The starting design is an 89-residue minibinder against prefoldin subunit beta from the DPANN group.

Target: MENISPEVVQEMQVLEQNLQNILMQKQAFSLELNEVINAMNEASKSEGDIYKIVGQVMLKSNKDSIVKELEEKKKIAEIRIVSMEKQEALLESKAKELREEGRKQLLDKKE

Starting design: VSFIIVFSPPKDGGNPEAYVKEVKKSLVEAISNRLEQRRDELLRFGRESGSEQARQQVPQQLREVREQILRYADNAESFAQQIARERSS

Folding the sequences together gives this model.
């Protein structure tokens, strides 16, 4: 738009790219969290031998060790998701400001 | 990022050859169920995502899940034999 400064247009484009990247990262961590929760549920049901399969390697383990490991992974994933949500909120607030600046520039030309 | 699968083998019924077959079947089912679950989550995230980039990456992510299923299927016999050797004494 000829009436909106190039700087505002460029900042909006960069901000949209950053928001897309944050949403992708949040989705990735949400997938990881779901996998960890499912693994914790399987471990909680175990009454005997338990195995951990990572990549192409299978290791005999025990319930207490696996639950402890998965609880730590769960905490880390939750912290990362909260961090992504905070970054998303900041970017959305900045996007609102940039959209309002663009509207003002358009209205100033009409006036 | 490592994909972690937790597996509890079935109880040993006494026949060693039958046990390896039973463990392999159970293991393939467990791995397939987990990878199908990941596939379903990817499809849901693609439908619900506000990110066009995330939606555009879903086809590649689904191919990666399918390749993982194939690799685990190739290893299932070896894993089942390992479990049989390491069963609780």
């Amino acid at each position: 738009m000829e009436n909106i400064s190039p700087e505002v247009v460029q900042e909006m484009q960069v901000l949209e790219q950053n928001l897309q990247n944050i949403l992708m990262q949040k989705q990735a961590f949400s997938l990881e969290l779901n996998e960890v929760i499912n693994a914790m549920n399987e471990a909680s049901k175990s009454e005997g031998d338990i195995y951990k399969i990572v990549g192409q390697v299978m290791l005999k383990s025990n319930k207490d060790s696996i639950v402890k490991e998965l609880e730590e992974k769960k905490k880390i994933a939750e912290i990362r998701i909260v961090s992504m949500e905070k970054q998303e909120a900041l970017l959305e607030s900045k996007a609102k400001e940039l959209r309002e600046e663009g509207r003002k520039q358009l209205l100033d030309k009409k006036e | 990022v490592s994909f972690i699968i937790v597996f509890s083998p079935p109880k040993d019924g006494g026949n060693p050859e039958a046990y390896v077959k039973e463990v392999k079947k159970s293991l393939v089912e467990a791995i397939s169920n987990r990878l199908e679950q990941r596939r379903d989550e990817l499809l849901r995230f693609g439908r619900e995502s506000g990110s066009e980039q995330a939606r555009q990456q879903v086809p590649q992510q689904l191919r990666e899940v399918r390749e993982q299923i194939l690799r685990y299927a190739d290893n299932a016999e070896s894993f089942a034999q390992q479990i049989a050797r390491e069963r609780s004494s």

The binder's short strand pairs with the target's strand at Y51 and I53. Its first helix lies along the target helix from Q27 to N38, while its second runs from target Q20 and M24 to the strand and turn around target G55, Q56 and M58. All structures and binding effects described here come from prediction, with none measured in the laboratory.

The first variant is E41->F/Q57->S/Q81->R. Binder E41 rests on target L31 and N34, Q57 rests on target M24, and Q81 has no steady contact. Predicted affinity increases, and this becomes the baseline. F41 also covers target S30, S57 only grazes M24, and R81 stays clear. An aromatic ring plausibly suits the leucine better than a carboxylate does, though no substitution is isolated.

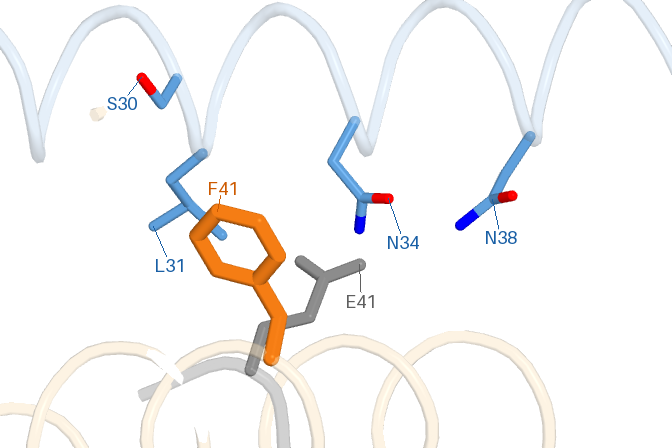
E41->F beside target S30, L31, N34 and N38, with the old side chain gray, the new one orange and target residues blue. Dashes in these pictures mark polar contacts in a single prediction; a bond that most other predictions lack is treated as absent in the text.

In R38->H/Q61->S/R71->V, binder R38 starts with a salt bridge to target E35, Q61 brushes target Q27 and L31, and R71 lies against target Q56. The calculation disfavors the variant. H38 touches only L31, S61 loses contact and V71 hardly reaches Q56. The missing charge pair is one likely cost.

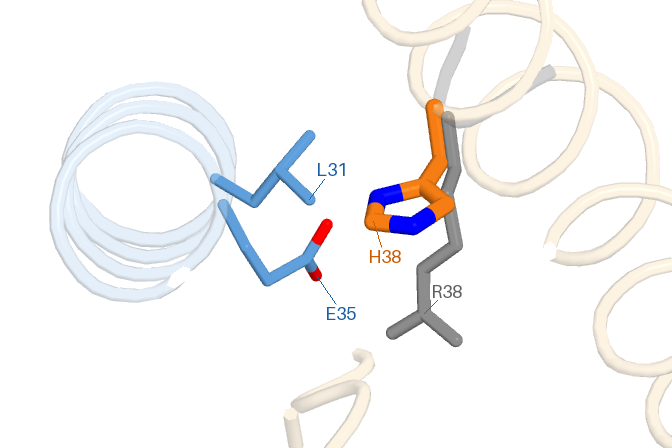
R38->H with target L31 and E35.

Q53->A/A54->V alters two binder residues touching target M24, with Q53 also meeting target Q20. The pair is predicted to stabilize the complex and is carried forward. A53 keeps both contacts and adds a backbone hydrogen bond to Q20. V54 spans target L23, M24 and Q27, probably filling this largely nonpolar patch better than alanine.

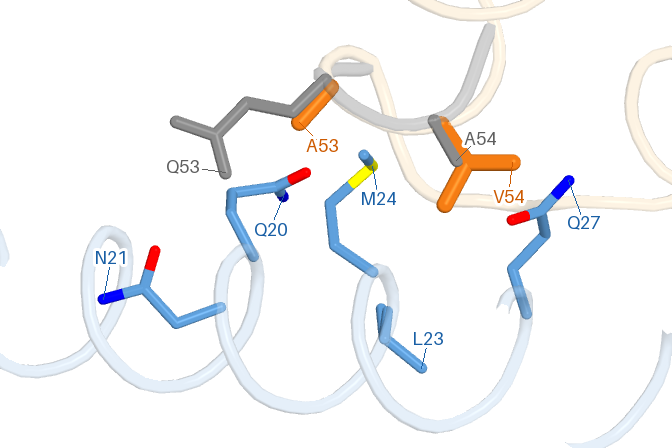
Q53->A/A54->V with target Q20, L23, M24 and Q27.

S8->P/F79->H replaces a serine hydrogen-bonded to target S46 and a ring resting on target Q56 and M58. Predicted affinity decreases. P8 touches S46 but has no hydroxyl to bond with it. H79 adds contact with target I53, yet its polar ring may suit these greasy neighbors less well.

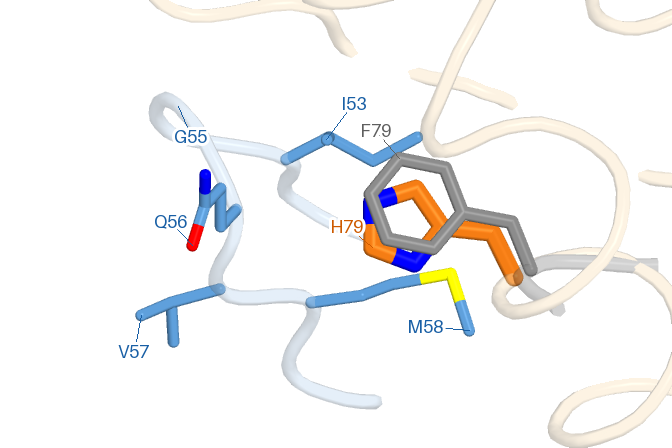
F79->H with target I53, Q56 and M58.

Next is F3->D/S51->A/A53->G. Binder F3 lies on target L31, E32 and E35, S51 hydrogen-bonds to target Q20, and A53 meets target Q20 and M24. The changes are predicted to destabilize the complex. D3 leaves its patch, perhaps repelled by the two glutamates. A51 loses the hydrogen bond, and G53 scarcely touches either partner.

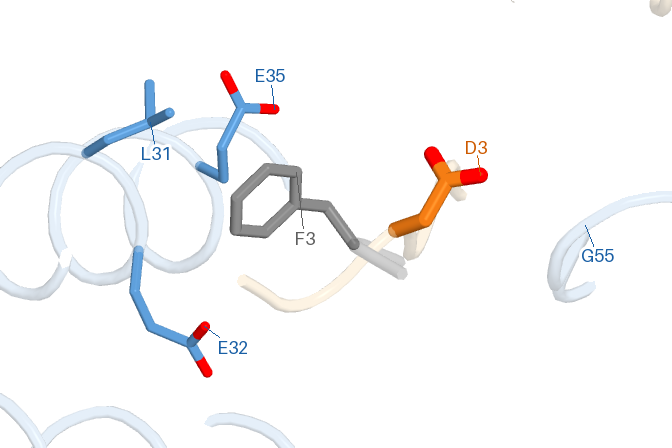
F3->D with target L31, E32, E35 and G55.

V54->I/Y72->H/F79->Y involves the valine on target L23, M24 and Q27, the tyrosine that covers target I53, G55 and Q56 and hydrogen-bonds to the G55 backbone, and the phenylalanine on target Q56 and M58. This variant is disfavored by the calculation. I54 keeps its partners and Y79 gains a hydrogen bond to the Q56 backbone. The shorter H72 loses its bond and most of its packing, which may outweigh that gain.

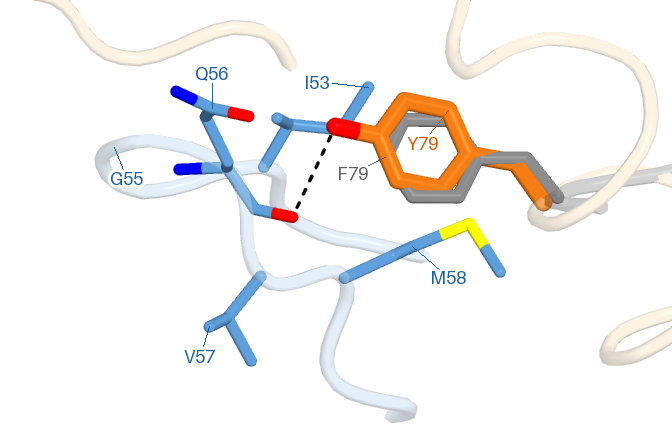
F79->Y with target I53, G55, Q56 and M58.

In A53->Q/R71->F/R87->K, the original residues touch target Q20 and M24, target Q56 and, faintly, target D49, respectively. Predicted affinity is essentially unchanged, so the baseline stays. Q53 and F71 keep the same partners, and K87 remains peripheral. Since glutamine can return at 53, V54 may account for the earlier gain.

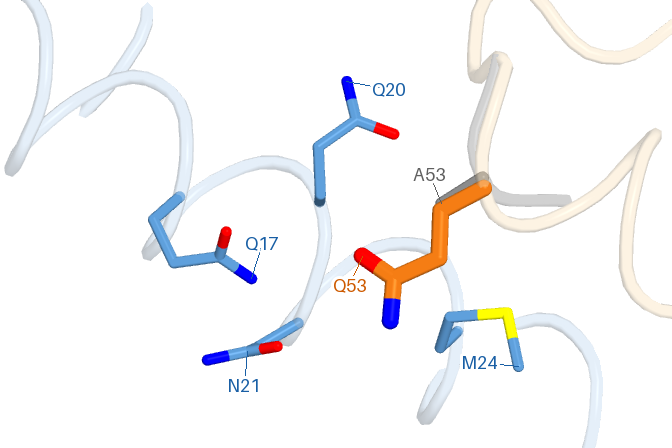
A53->Q with target Q17, Q20, N21 and M24.

P9->K/R38->N/A53->R changes the proline on target D49 and Y51, the arginine paired with target E35, and the alanine at target Q20 and M24. Predicted affinity decreases sharply. K9 gains a salt bridge to D49, N38 has just a hydrogen bond to E35, and R53 trades its backbone bond to Q20 for a bond to target N21. The new links apparently do not repay the old ones.

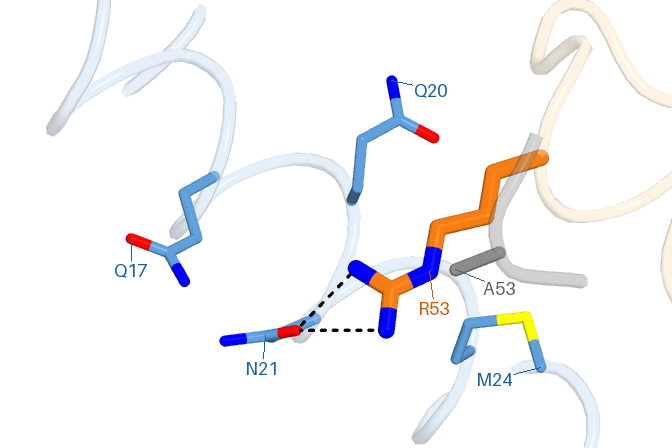
A53->R with target Q20, N21 and M24.

R34->N/A53->V/Y72->D replaces binder residues lying on target N38, on target Q20 and M24, and at the target's G55 turn. The calculation strongly disfavors it. N34 hydrogen-bonds to target E35, V53 loses the backbone bond to Q20, and D72 makes no lasting contact. A small carboxylate seems a poor replacement for a ring covering target I53.

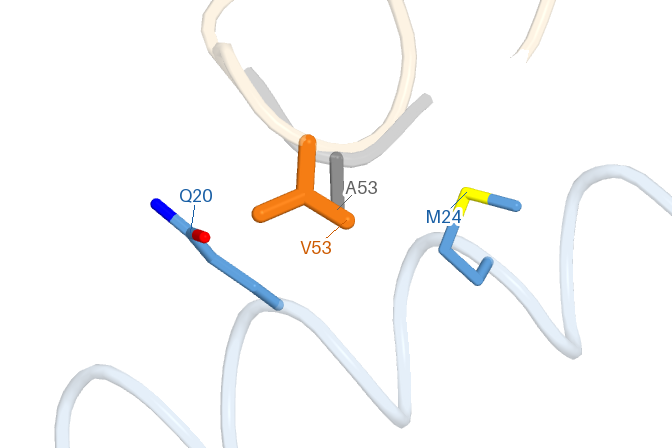
A53->V with target Q20 and M24.

In F7->I/E52->D/Y72->R, binder F7 and E52 begin with backbone hydrogen bonds to target Y51 and Q20, and Y72 with its hold on target I53 and G55. A large destabilization of the complex is predicted. Both backbone bonds survive, and I7 adds packing against Y51. R72 finds no steady partner, making the lost tyrosine the main suspect.

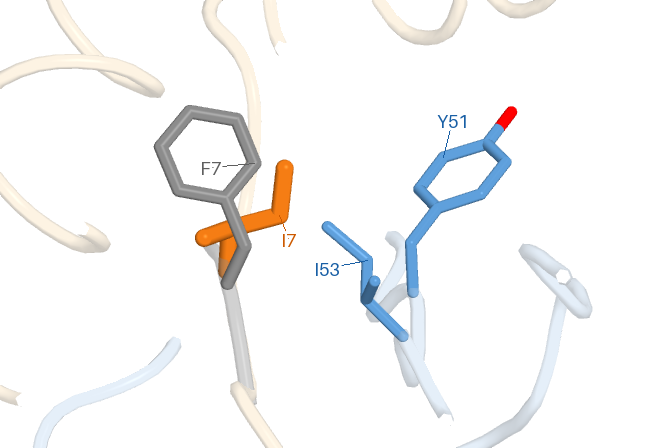
F7->I with target Y51 and I53.

F45->Y/E52->P/N75->Q alters a ring on target Q27 and S30, the backbone bond to target Q20, and a hydrogen bond to target Q56. The calculation favors this variant, which becomes the baseline. Y45 keeps the same neighbors, while P52, lacking a backbone NH, only skims Q20. The longer Q75 packs against Q56 and bonds to both its side chain and backbone, a possible source of the gain.

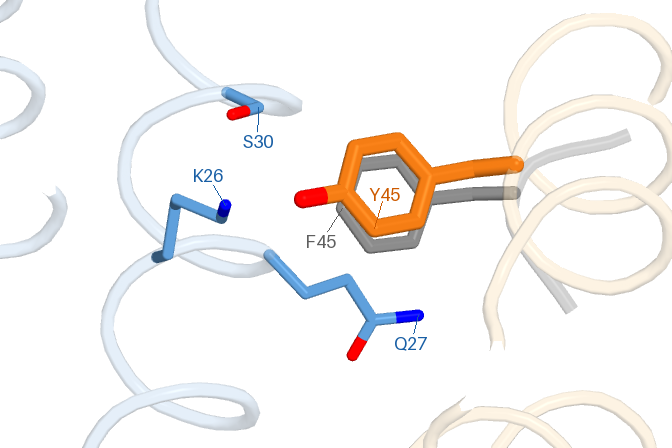
F45->Y with target K26, Q27 and S30.

For F7->L/F79->L, binder F7 pairs with the target Y51 backbone and F79 now rests on target I53 and M58. Predicted affinity decreases. L7 preserves the pairing, but L79 touches only M58, suggesting that leucine covers this surface less fully. Binder F3 also slips off target L31 and E32.

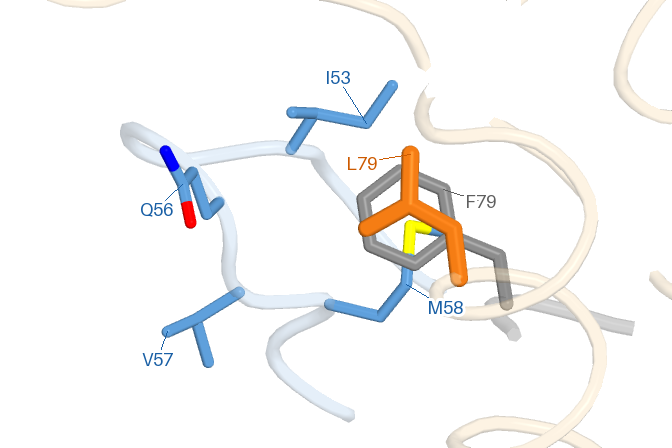
F79->L with target I53, Q56, V57 and M58.

I5->L/R34->P/Y72->N changes the strand residue paired with target I53, an arginine now salt-bridged to target E35 and touching N38 and A39, and the tyrosine at target G55. The complex is predicted to be greatly destabilized. L5 keeps its contacts, whereas P34 and N72 lose theirs. Proline may also distort the first helix.

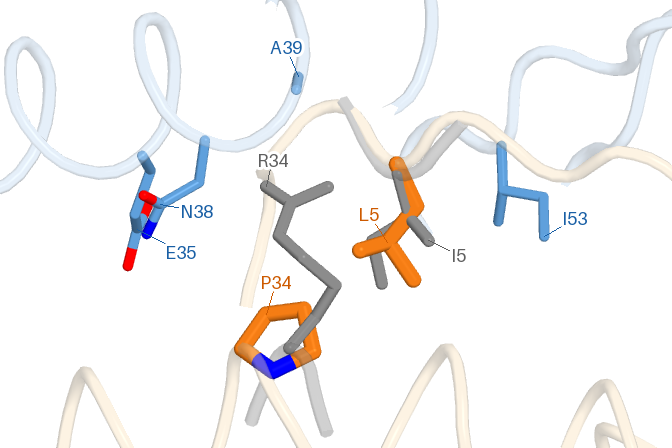
I5->L/R34->P with target E35, N38, A39 and I53.

In I4->E/F7->Q/Q75->I, binder I4 sits among target K52, V54, E69, L70 and K73, F7 pairs with target Y51, and Q75 bonds to target Q56. Predicted affinity decreases steeply. E4 forms a salt bridge with K73 but lies near the like charge of E69. I75 packs without hydrogen bonding. Q7 loses its backbone bond as binder I5 takes over Y51, so the strand appears to shift register, perhaps because this partly hydrophobic site resists a charge.

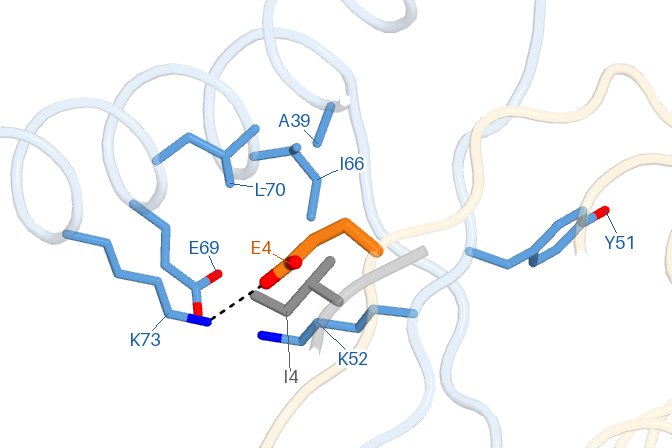
I4->E with target K52, I66, E69, L70 and K73.

S8->T/F41->V/Y72->L replaces the serine bonded to target S46, the ring across target S30, L31 and N34, and the tyrosine at target I53 and G55. The variant is heavily disfavored by the calculation. T8 keeps its bond, but V41 reaches only L31 and L72 only target Q56. Hydrophobicity without a ring's reach seems insufficient.

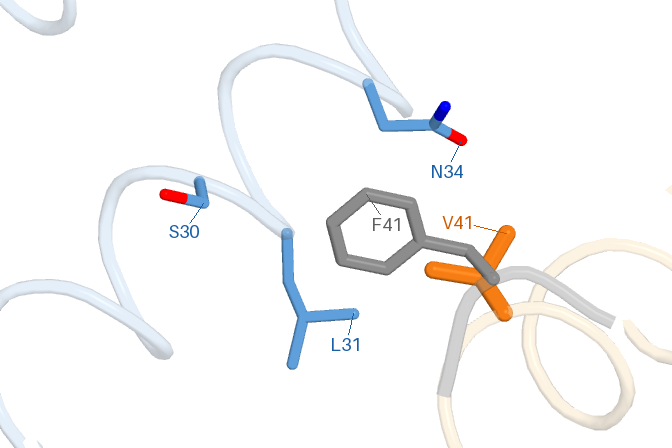
F41->V with target S30, L31 and N34.

F41->K/L42->I changes two binder residues that share target L31, with F41 also touching target S30 and N34. Destabilization of the complex is predicted. I42 holds on to L31, but K41 retains only N34. As with glutamate and valine, less coverage of this patch is a likely reason.

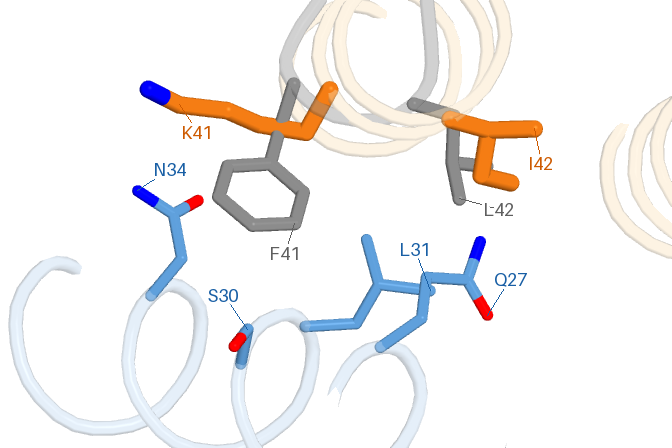
F41->K/L42->I with target Q27, S30, L31 and N34.

In P52->R/Q56->A/Q75->N, binder P52 grazes target Q20, the binder's own Q56 has no steady contact, and Q75 bonds twice to target Q56. Predicted affinity holds about level, and the baseline stays. R52 restores the backbone bond to Q20, A56 stays clear, and N75 keeps only the side-chain bond. These effects may cancel, or glutamine at 75 may matter less than it seemed.

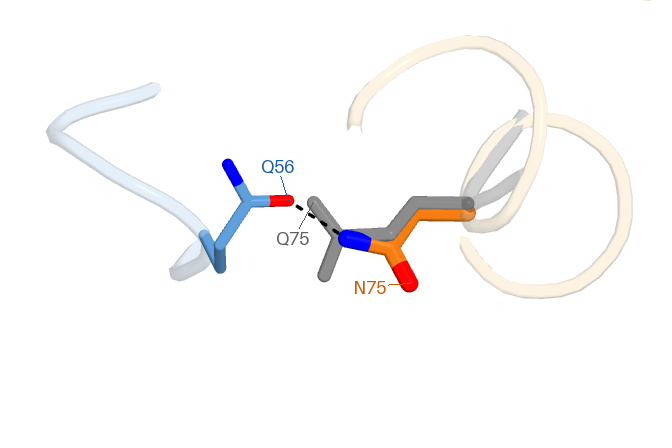
Q75->N with target Q56.

The best design carries E41->F/F45->Y/E52->P/Q53->A/A54->V/Q57->S/N75->Q/Q81->R. Its interface is confidently modelled, and its predicted affinity is far higher than the starting design's.

Final design: VSFIIVFSPPKDGGNPEAYVKEVKKSLVEAISNRLEQRRDFLLRYGRESGSPAVRQSVPQQLREVREQILRYADQAESFARQIARERSS

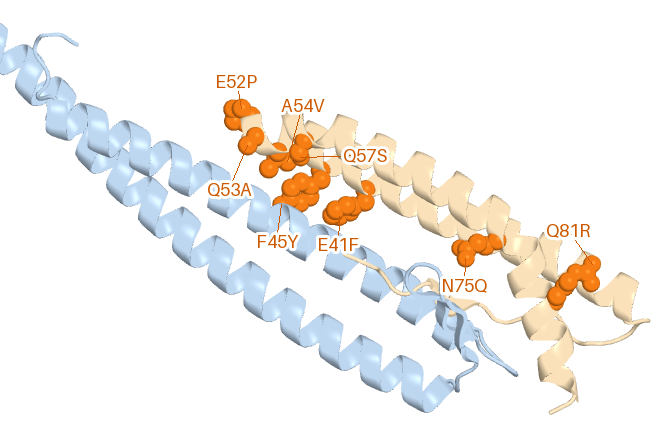
The final complex, with the target pale blue, the binder pale orange and side chains that differ from the start as orange spheres.

For this target, the predictions favor a binder strand paired with target Y51 and I53, anchored by hydrophobic F3 and I4 and a hydroxyl at position 8. Along the target helix, they favor binder arginines at 34 and 38 for target E35, an aromatic ring at 41 over target L31, and a branched hydrophobic residue at 54 against target L23 and M24. Across the target's strand and turn, they favor tyrosine at binder position 72, an amide at 75 for target Q56, and phenylalanine at 79 on target M58. Binder positions 52 and 71 appear more tolerant.

The calculations argue against acids at binder positions 3 and 4, against giving up the E35 salt bridges, and most consistently against replacing Y72. Because every substitution comes with others, these preferences remain inferences from repeated patterns.